# Substitutions in a minibinder against a phage tail assembly chaperone

The target is a phage tail assembly chaperone from Lactobacillaceae, possibly a single domain: MKIKVKQLGNKSYQVKLSNRNMRSALETQLSLAKFDDMDEDTSWIEQNKQVLATLDMMLDFIREILKLTDKENEKLQELEYQETIEITNYIIARMNGMSDEDLKKAQEVDAQKSSARSGDLGTAEPA

The starting binder has 63 residues: SSSSSPVTELIIALLRSYALNLEFQYFRIRRNGGGDEEAEEEKEEVLKKISKAERKIYYYSNQ

In silico complex, binder last:
């Protein structure tokens, strides 16, 4: 599949949905899931270690999936961490079959959720 | 001089990333599975995880 990453420019990257690439995406998602297991008793040092480990895994994931050249990887290394997280989310969503339109719709629903109360859970989609 | 540390902001961002990935799973299940019992159970489990992650985001946001 072809993926554009706006933070890296206008180049389209060919991404194969190989077993290796899907495993790499799953490993990244599992690293994210560890934050759901952290609690108030988790030490600050352990929290910092998990943050750094997850961000480093995201950088490796992006480089491997997009097969970045050394020059492109240097550009990736200069991005802010929040940009790295955004790229990771986008690639994983696309690898899991979501289109750009699906992402736009999901982001619009999330924005409504944060500003509205929970009275709109029963919104029916047309068949 | 902000109200939260840079590491706390990153934890919030990473929890939001996790929750967003769960929202994508929920959307995909609705789209692919329809109304069978296994799909409904999977959706409920995903919604529980989203709710838990959102509570943690609230906690870190109000430290």
């Amino acid at each position: 599949m072809k993926i554009k990453v706006k933070q890296l420019g206008n180049k389209s990257y060919q991404v194969k949905l190989s077993n290796r690439n899907m495993r790499s995406a799953l490993e990244t998602q599992l690293s994210l899931a560890k934050f759901d297991d952290m609690d108030e008793d988790t030490s600050w040092i352990e929290q910092n270690k998990q943050v750094l480990a997850t961000l480093d895994m995201m950088l490796d994931f992006i480089r491997e999936i997009l097969k970045l050249t050394d020059k492109e990887n240097e550009k990736l290394q200069e991005l802010e961490y929040q940009e790295t997280i955004e790229i990771t989310n986008y690639i994983i969503a696309r690898m899991n079959g979501m289109s750009d339109e699906d992402l736009k719709k999901a982001q619009e629903v999330d924005a409504q959720k944060s500003s509205a109360r929970s009275g709109d859970l029963g919104t029916a989609e047309p068949a | 001089s902000s109200s939260s540390s840079p590491v706390t902001e990153l934890i919030i961002a990473l929890l939001r990333s996790y929750a967003l990935n769960l929202e994508f799973q929920y959307f995909r299940i609705r789209r692919n599975g329809g109304g069978d019992e296994e799909a409904e159970e999977e959706k409920e489990e995903v919604l529980k995880k989203i709710s838990k992650a959102e509570r943690k985001i609230y906690y870190y946001s109000n430290q």

The site is mostly helical. The binder's first helix runs from a nonpolar patch around target Leu32, Phe35 and Val51, past Asn89, to Met98 and its charged neighbours. The second helix lies near target Asp36. All structures and binding effects here come from computation, not measurement. Each step alters the parent sequence, the best design so far.

## The nonpolar patch and the acidic edge

Step 1 is Y18K. Binder Tyr18 lies against target Leu32, Ala33 and Asp36, hydrogen bonding to the aspartate. The variant is predicted to bind more weakly. Lysine keeps these neighbours and forms a salt bridge with Asp36, but binder Arg28 loses its hydrogen bond to target Asn96. An ion pair may be poor compensation for the ring's broad surface.

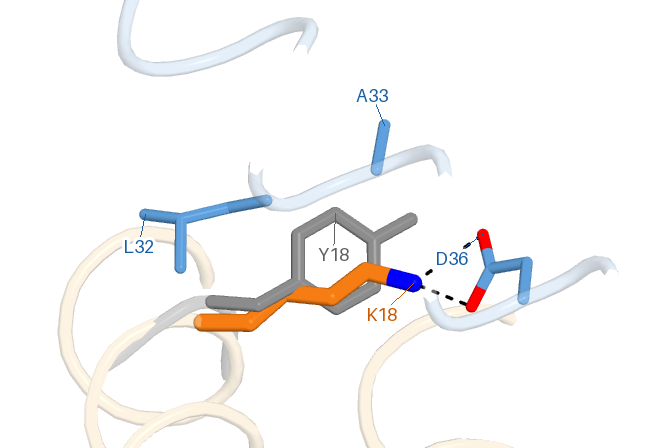
Y18K beside target Leu32, Ala33 and Asp36, with the old side chain gray, the new one orange and target residues blue. Here and below, any dashes link polar atoms that lie close in one sampled model; the description keeps to bonds found in a majority of the models.

Step 2 combines L14V, E23D and K52E. Binder Leu14 sits among target Leu32, Phe35, Val51, Met58 and Ile85, while Glu23 pairs with target Lys113 and Lys52 with Asp36. Predicted affinity decreases sharply, and no reliable complex emerges. Valine may underfill the patch and glutamate may repel Asp36, but the effects cannot be separated.

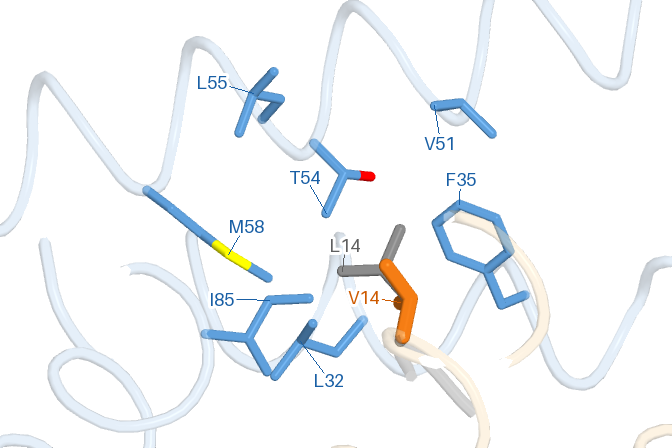
L14V among target Leu32, Phe35, Val51, Met58 and Ile85.

Step 3, Y60R, replaces a binder tyrosine that only grazes target Met38 and Gln47. The modelled interaction gets weaker. Arginine reaches the backbone of target Glu40, but the binder shifts, and its Lys52 and Lys56 lose polar bonds to Asp36. Those probably outweigh the new contact.

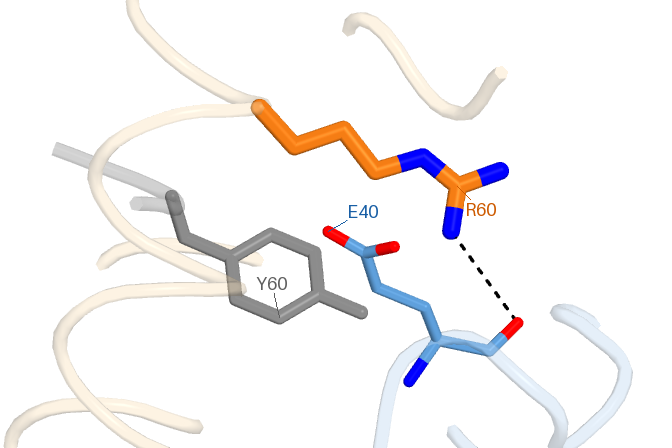
Y60R near target Glu40, with the old binder laid onto the new pose.

Step 4 brings T8A, K52R and A53E. Binder Thr8 has no lasting target contact, Lys52 bonds to target Asp36, and Ala53 brushes it. This design is inferior by the score. None of the new residues holds the target, and binder Lys56 loses its hydrogen bonds to the target backbone. Keeping a positive charge at 52 seems insufficient, at least with a glutamate next door.

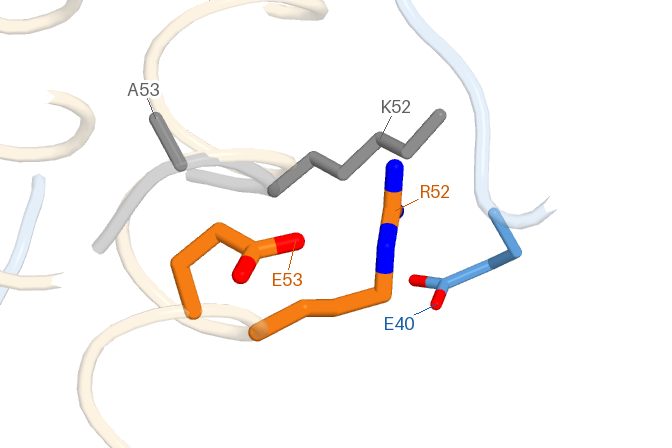
K52R and A53E with target Glu40, the old binder laid onto the new pose.

## Along the first helix

Step 5 is F27A, at a binder ring resting on target Met98 and Asp102. Predicted affinity decreases. Alanine makes no steady contact, and the bond from binder Arg28 to target Asn96 disappears. The ring probably helps seat this end of the helix.

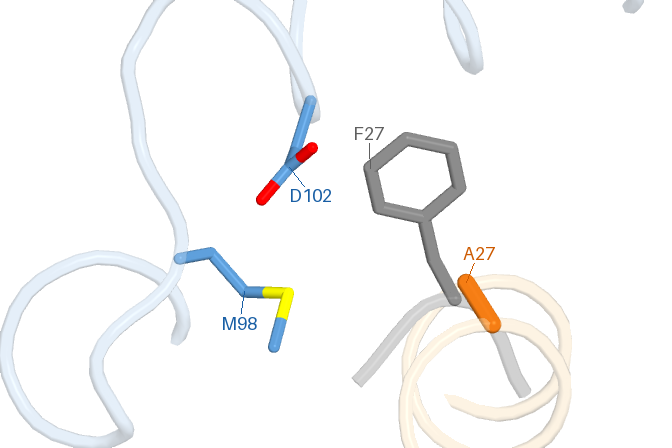
F27A beside target Met98 and Asp102.

Step 6 joins L14R, L20E and E54T. Binder Leu14 occupies the nonpolar patch, Leu20 touches target Asn89, and Glu54 sits near the like-charged target Asp110. The result is far inferior by the score, with no trustworthy pose. Burying arginine among nonpolar side chains is a plausible cause, though it is not tested alone.

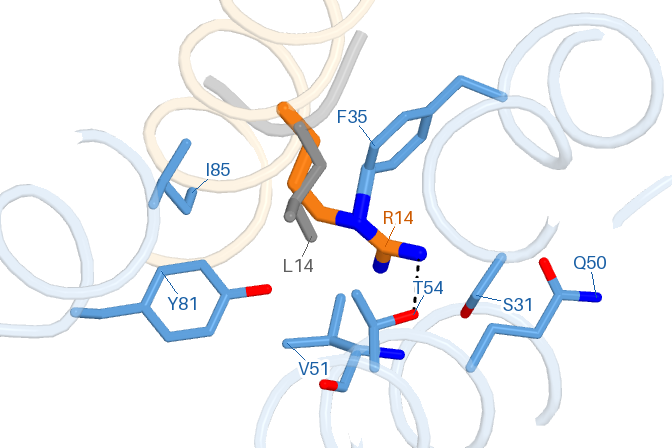
L14R with target Phe35, Val51, Thr54, Tyr81 and Ile85.

In step 7, S17V replaces a binder serine that touches target Leu32 and hydrogen bonds to Asn89. The design is predicted to bind more weakly. Valine meets Asn89 without that bond, and binder Leu20, Phe24 and Arg28 each lose a contact. The small hydroxyl side chain likely lets the helix sit close.

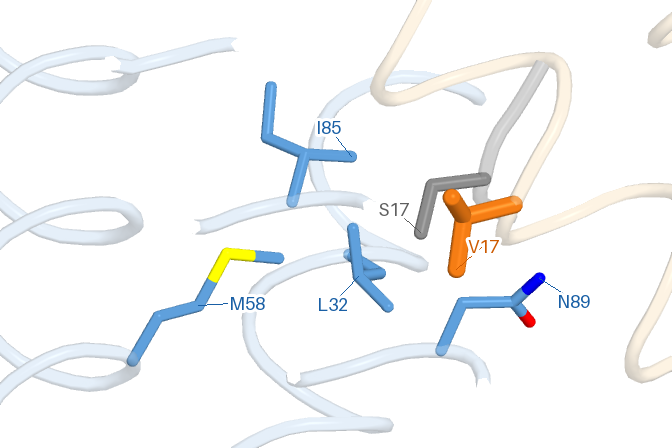
S17V among target Leu32, Met58, Ile85 and Asn89.

Step 8 makes L14V, L15V and Y18F. Both binder leucines contact target Phe35, and Tyr18 hydrogen bonds to target Asp36. The modelled interaction gets much weaker, and the binder cannot be placed with confidence. Shorter side chains and the missing hydroxyl may all contribute.

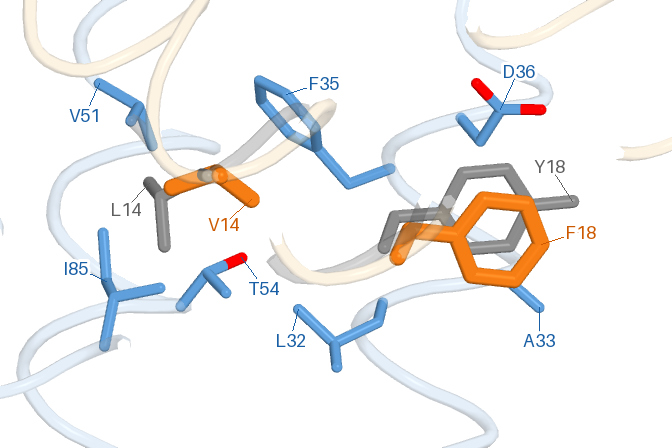
L14V and Y18F with target Leu32, Phe35, Asp36 and Val51.

Step 9 is R28M, where binder Arg28 hydrogen bonds to target Asn96. Predicted affinity increases, and this becomes the parent sequence. Methionine lies against target Gly97 and Met98, while binder Phe27 gains target Lys105 and Ala106. A flexible nonpolar chain seems to suit this loop better than a charged one.

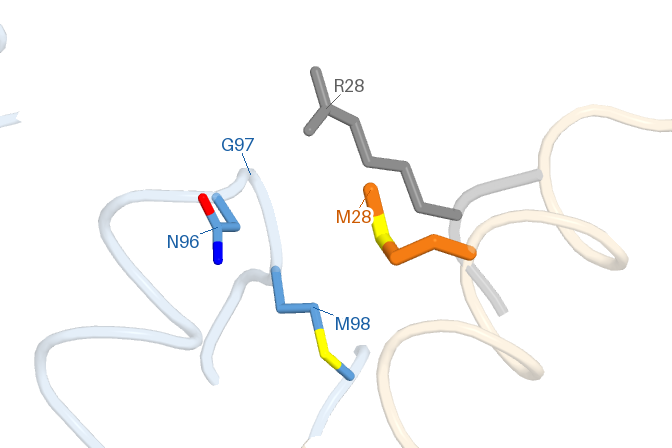
R28M beside target Asn96, Gly97 and Met98.

Step 10 combines I11V, L20F and M28F. Binder Ile11 contacts target Phe35, Gln47 and Val51, Leu20 now just skims Asn89, and Met28 lies on the Gly97–Met98 loop. The variant is predicted to bind much more weakly. Valine keeps only Phe35, Phe20 meets Asn89, and Phe28 trades the loop for target Asn96. Lost packing at either end could be responsible.

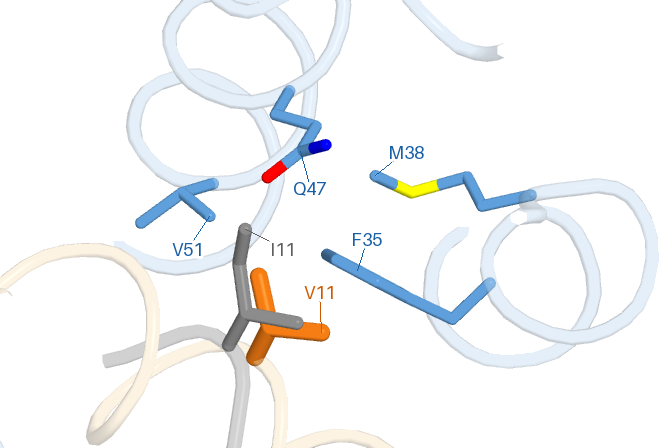
I11V with target Phe35, Met38, Gln47 and Val51.

## Across both helices

Step 11 introduces F24L, Q25A and Y60F. Binder Phe24 contacts target Ala93, Met98, Leu103 and Ala106, Gln25 grazes Gln29, and Tyr60 skirts Met38, Asp39 and Gln47. Predicted affinity decreases steeply. Leucine gives up Ala106, Ala25 is out of contact, Phe60 settles on Met38, and binder Glu54 approaches target Asp110. These modest changes do not readily explain so large a drop.

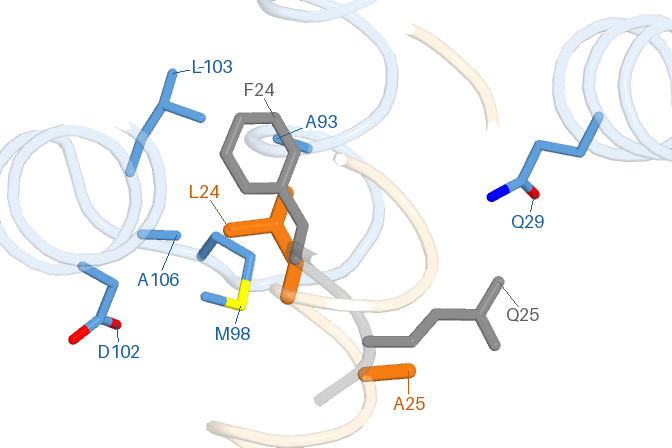
F24L and Q25A with target Gln29, Ala93, Met98, Leu103 and Ala106.

Step 12 is Y18V, F27D and R30W. Binder Tyr18 bonds to target Asp36, Phe27 spans Met98, Asp102, Lys105 and Ala106, and Arg30 brushes Val109. The design is far inferior by the score. Valine loses Ala33 and the hydrogen bond, neither Asp27 nor Trp30 holds the target, and binder Leu10, Ile11 and Leu14 shed contacts. Removing both rings probably loosens the whole helix.

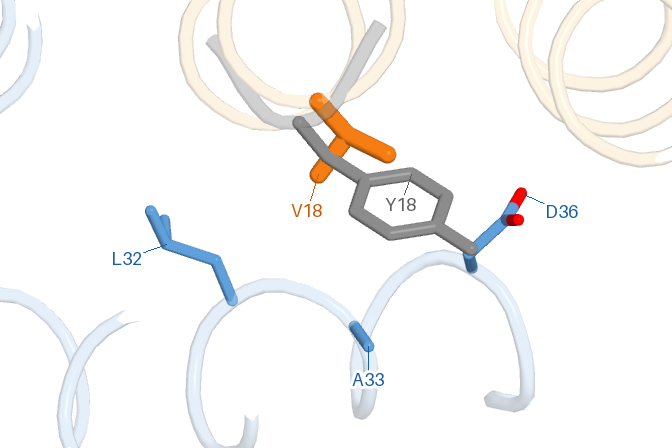
Y18V beside target Leu32, Ala33 and Asp36.

Step 13 tries I11Y, L15Y and Y59R. Binder Ile11 and Leu15 flank target Phe35, and Tyr59 rests on target Glu40. The modelled interaction gets weaker. Yet Tyr11 adds target Met38, Tyr15 hydrogen bonds to Asp36, and Arg59 pairs with Glu40. Binder Lys56 loses its packing against Asp36, so crowding is possible, but the contacts leave the cause unclear.

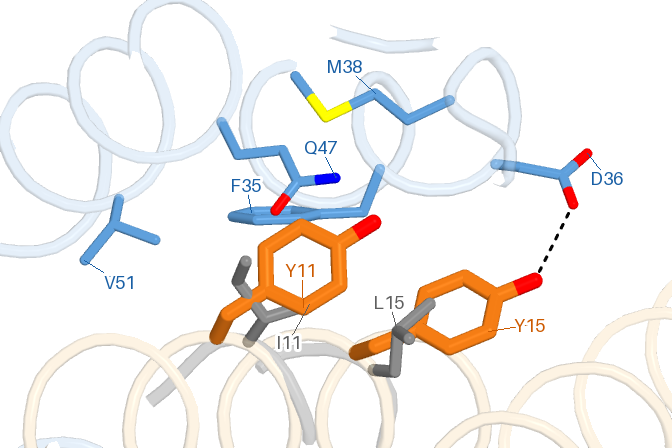
I11Y and L15Y with target Phe35, Asp36, Met38, Gln47 and Val51.

Step 14 makes L20F alone, at the binder leucine skimming target Asn89. The variant is predicted to bind more weakly. The ring contacts Asn89, but binder Phe27 loses target Lys105. Among its present neighbours, the larger side chain may lack room.

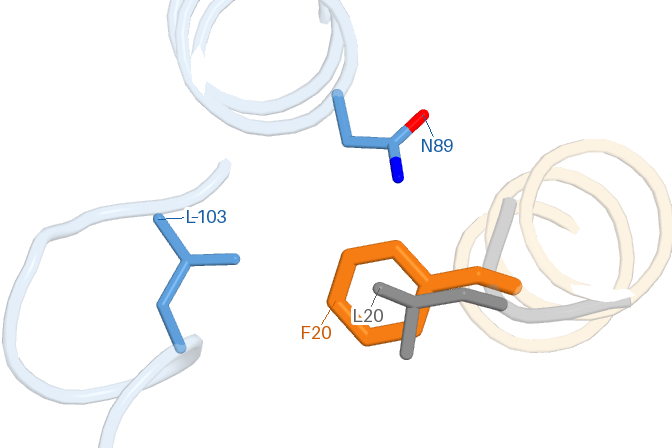
L20F near target Asn89 and Leu103.

Step 15, Y59K, changes the binder tyrosine on target Glu40. Predicted affinity is about level, so the parent sequence stays. Lysine forms a salt bridge with Glu40, which at this edge is apparently worth about as much as the ring's packing.

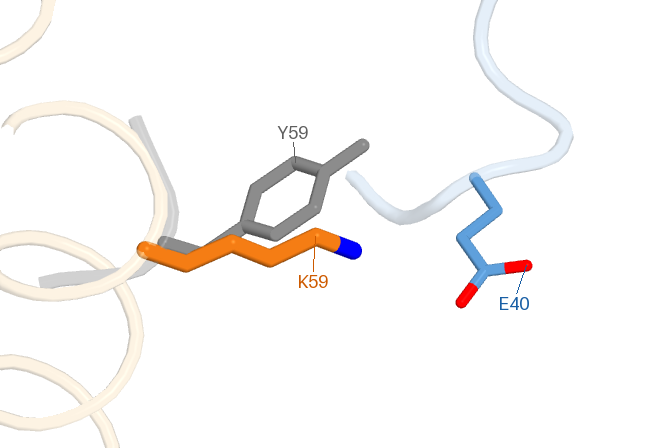
Y59K beside target Glu40.

## From target Asn89 to Asp110

Step 16 combines L20F, N21F and F24N. Binder Leu20 skims target Asn89, Asn21 hydrogen bonds to Gln29, and Phe24 covers Ala93, Met98, Leu103 and Ala106. The design is predicted to bind much more tightly and becomes the parent sequence. Phe20 now reaches Asn89, Ala93 and Leu103, Phe21 spreads over target Gln29, Leu32, Asn89 and Ile92, and Asn24 keeps only Met98.

Since L20F alone was unfavorable, the gain needs at least one of its companions. Shrinking position 24 plausibly frees room for Phe20, one helical turn away, while Phe21 buries additional surface.

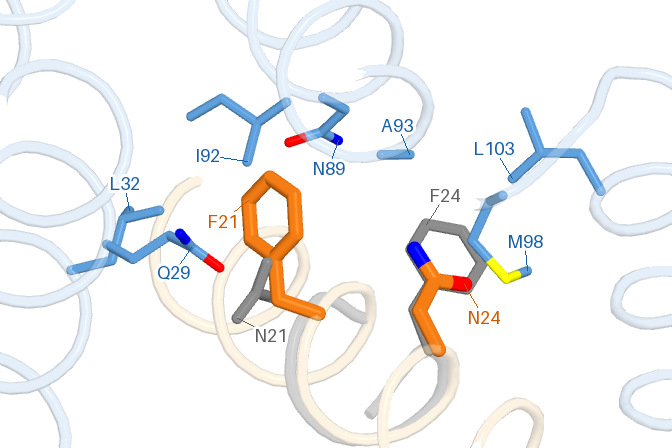
N21F and F24N with target Gln29, Leu32, Asn89, Ile92, Ala93, Met98 and Leu103.

Step 17 brings E23K, F27Y and L47A. Binder Glu23 pairs with target Lys113 and Arg117 while lying near Asp110, Phe27 spans the surface around Met98, and Leu47 has no steady target contact. The modelled interaction is essentially unchanged, and the substitutions are not kept. Lys23 pairs with Asp110 instead, Tyr27 adds a hydrogen bond to target Asp102, and Ala47 stays clear. These exposed polar exchanges may be nearly neutral, or may offset one another.

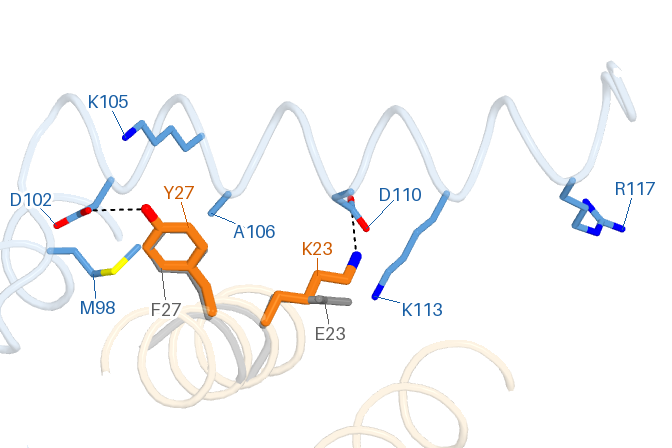
F27Y and E23K with target Met98, Asp102, Asp110, Lys113 and Arg117.

## What the target wants

The best design carries L20F, N21F, F24N and R28M. It is predicted to bind much more tightly than the start, with a confidently modelled interface: SSSSSPVTELIIALLRSYAFFLENQYFMIRRNGGGDEEAEEEKEEVLKKISKAERKIYYYSNQ

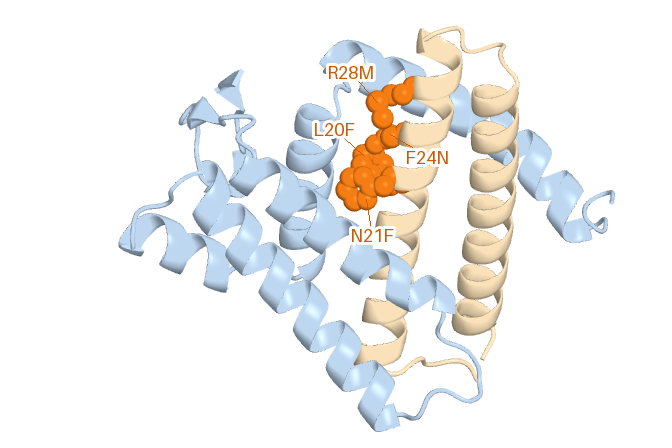
The final complex, target pale blue and binder pale orange, with side chains that differ from the start as orange spheres.

The predictions favor a long nonpolar stripe on the binder's first helix. Leu10, Ile11, Leu14 and Leu15 cover the patch around target Phe35 and Val51. Every variant that shortened or charged position 14 lost a reliable pose, though always alongside other substitutions. Midway, the models prefer serine at 17 to bond with target Asn89, tyrosine at 18 to bond with Asp36, and phenylalanines at 20 and 21 together with the smaller Asn24. Near target Met98, they favor an aromatic ring at 27 and methionine at 28.

On the second helix, they favor keeping Lys52 and Lys56 engaged with target Asp36. They argue against stripping the rings from 18 or 27, enlarging position 20 on its own, and trading established contacts for polar bonds at the rim, where new salt bridges bring no predicted gain.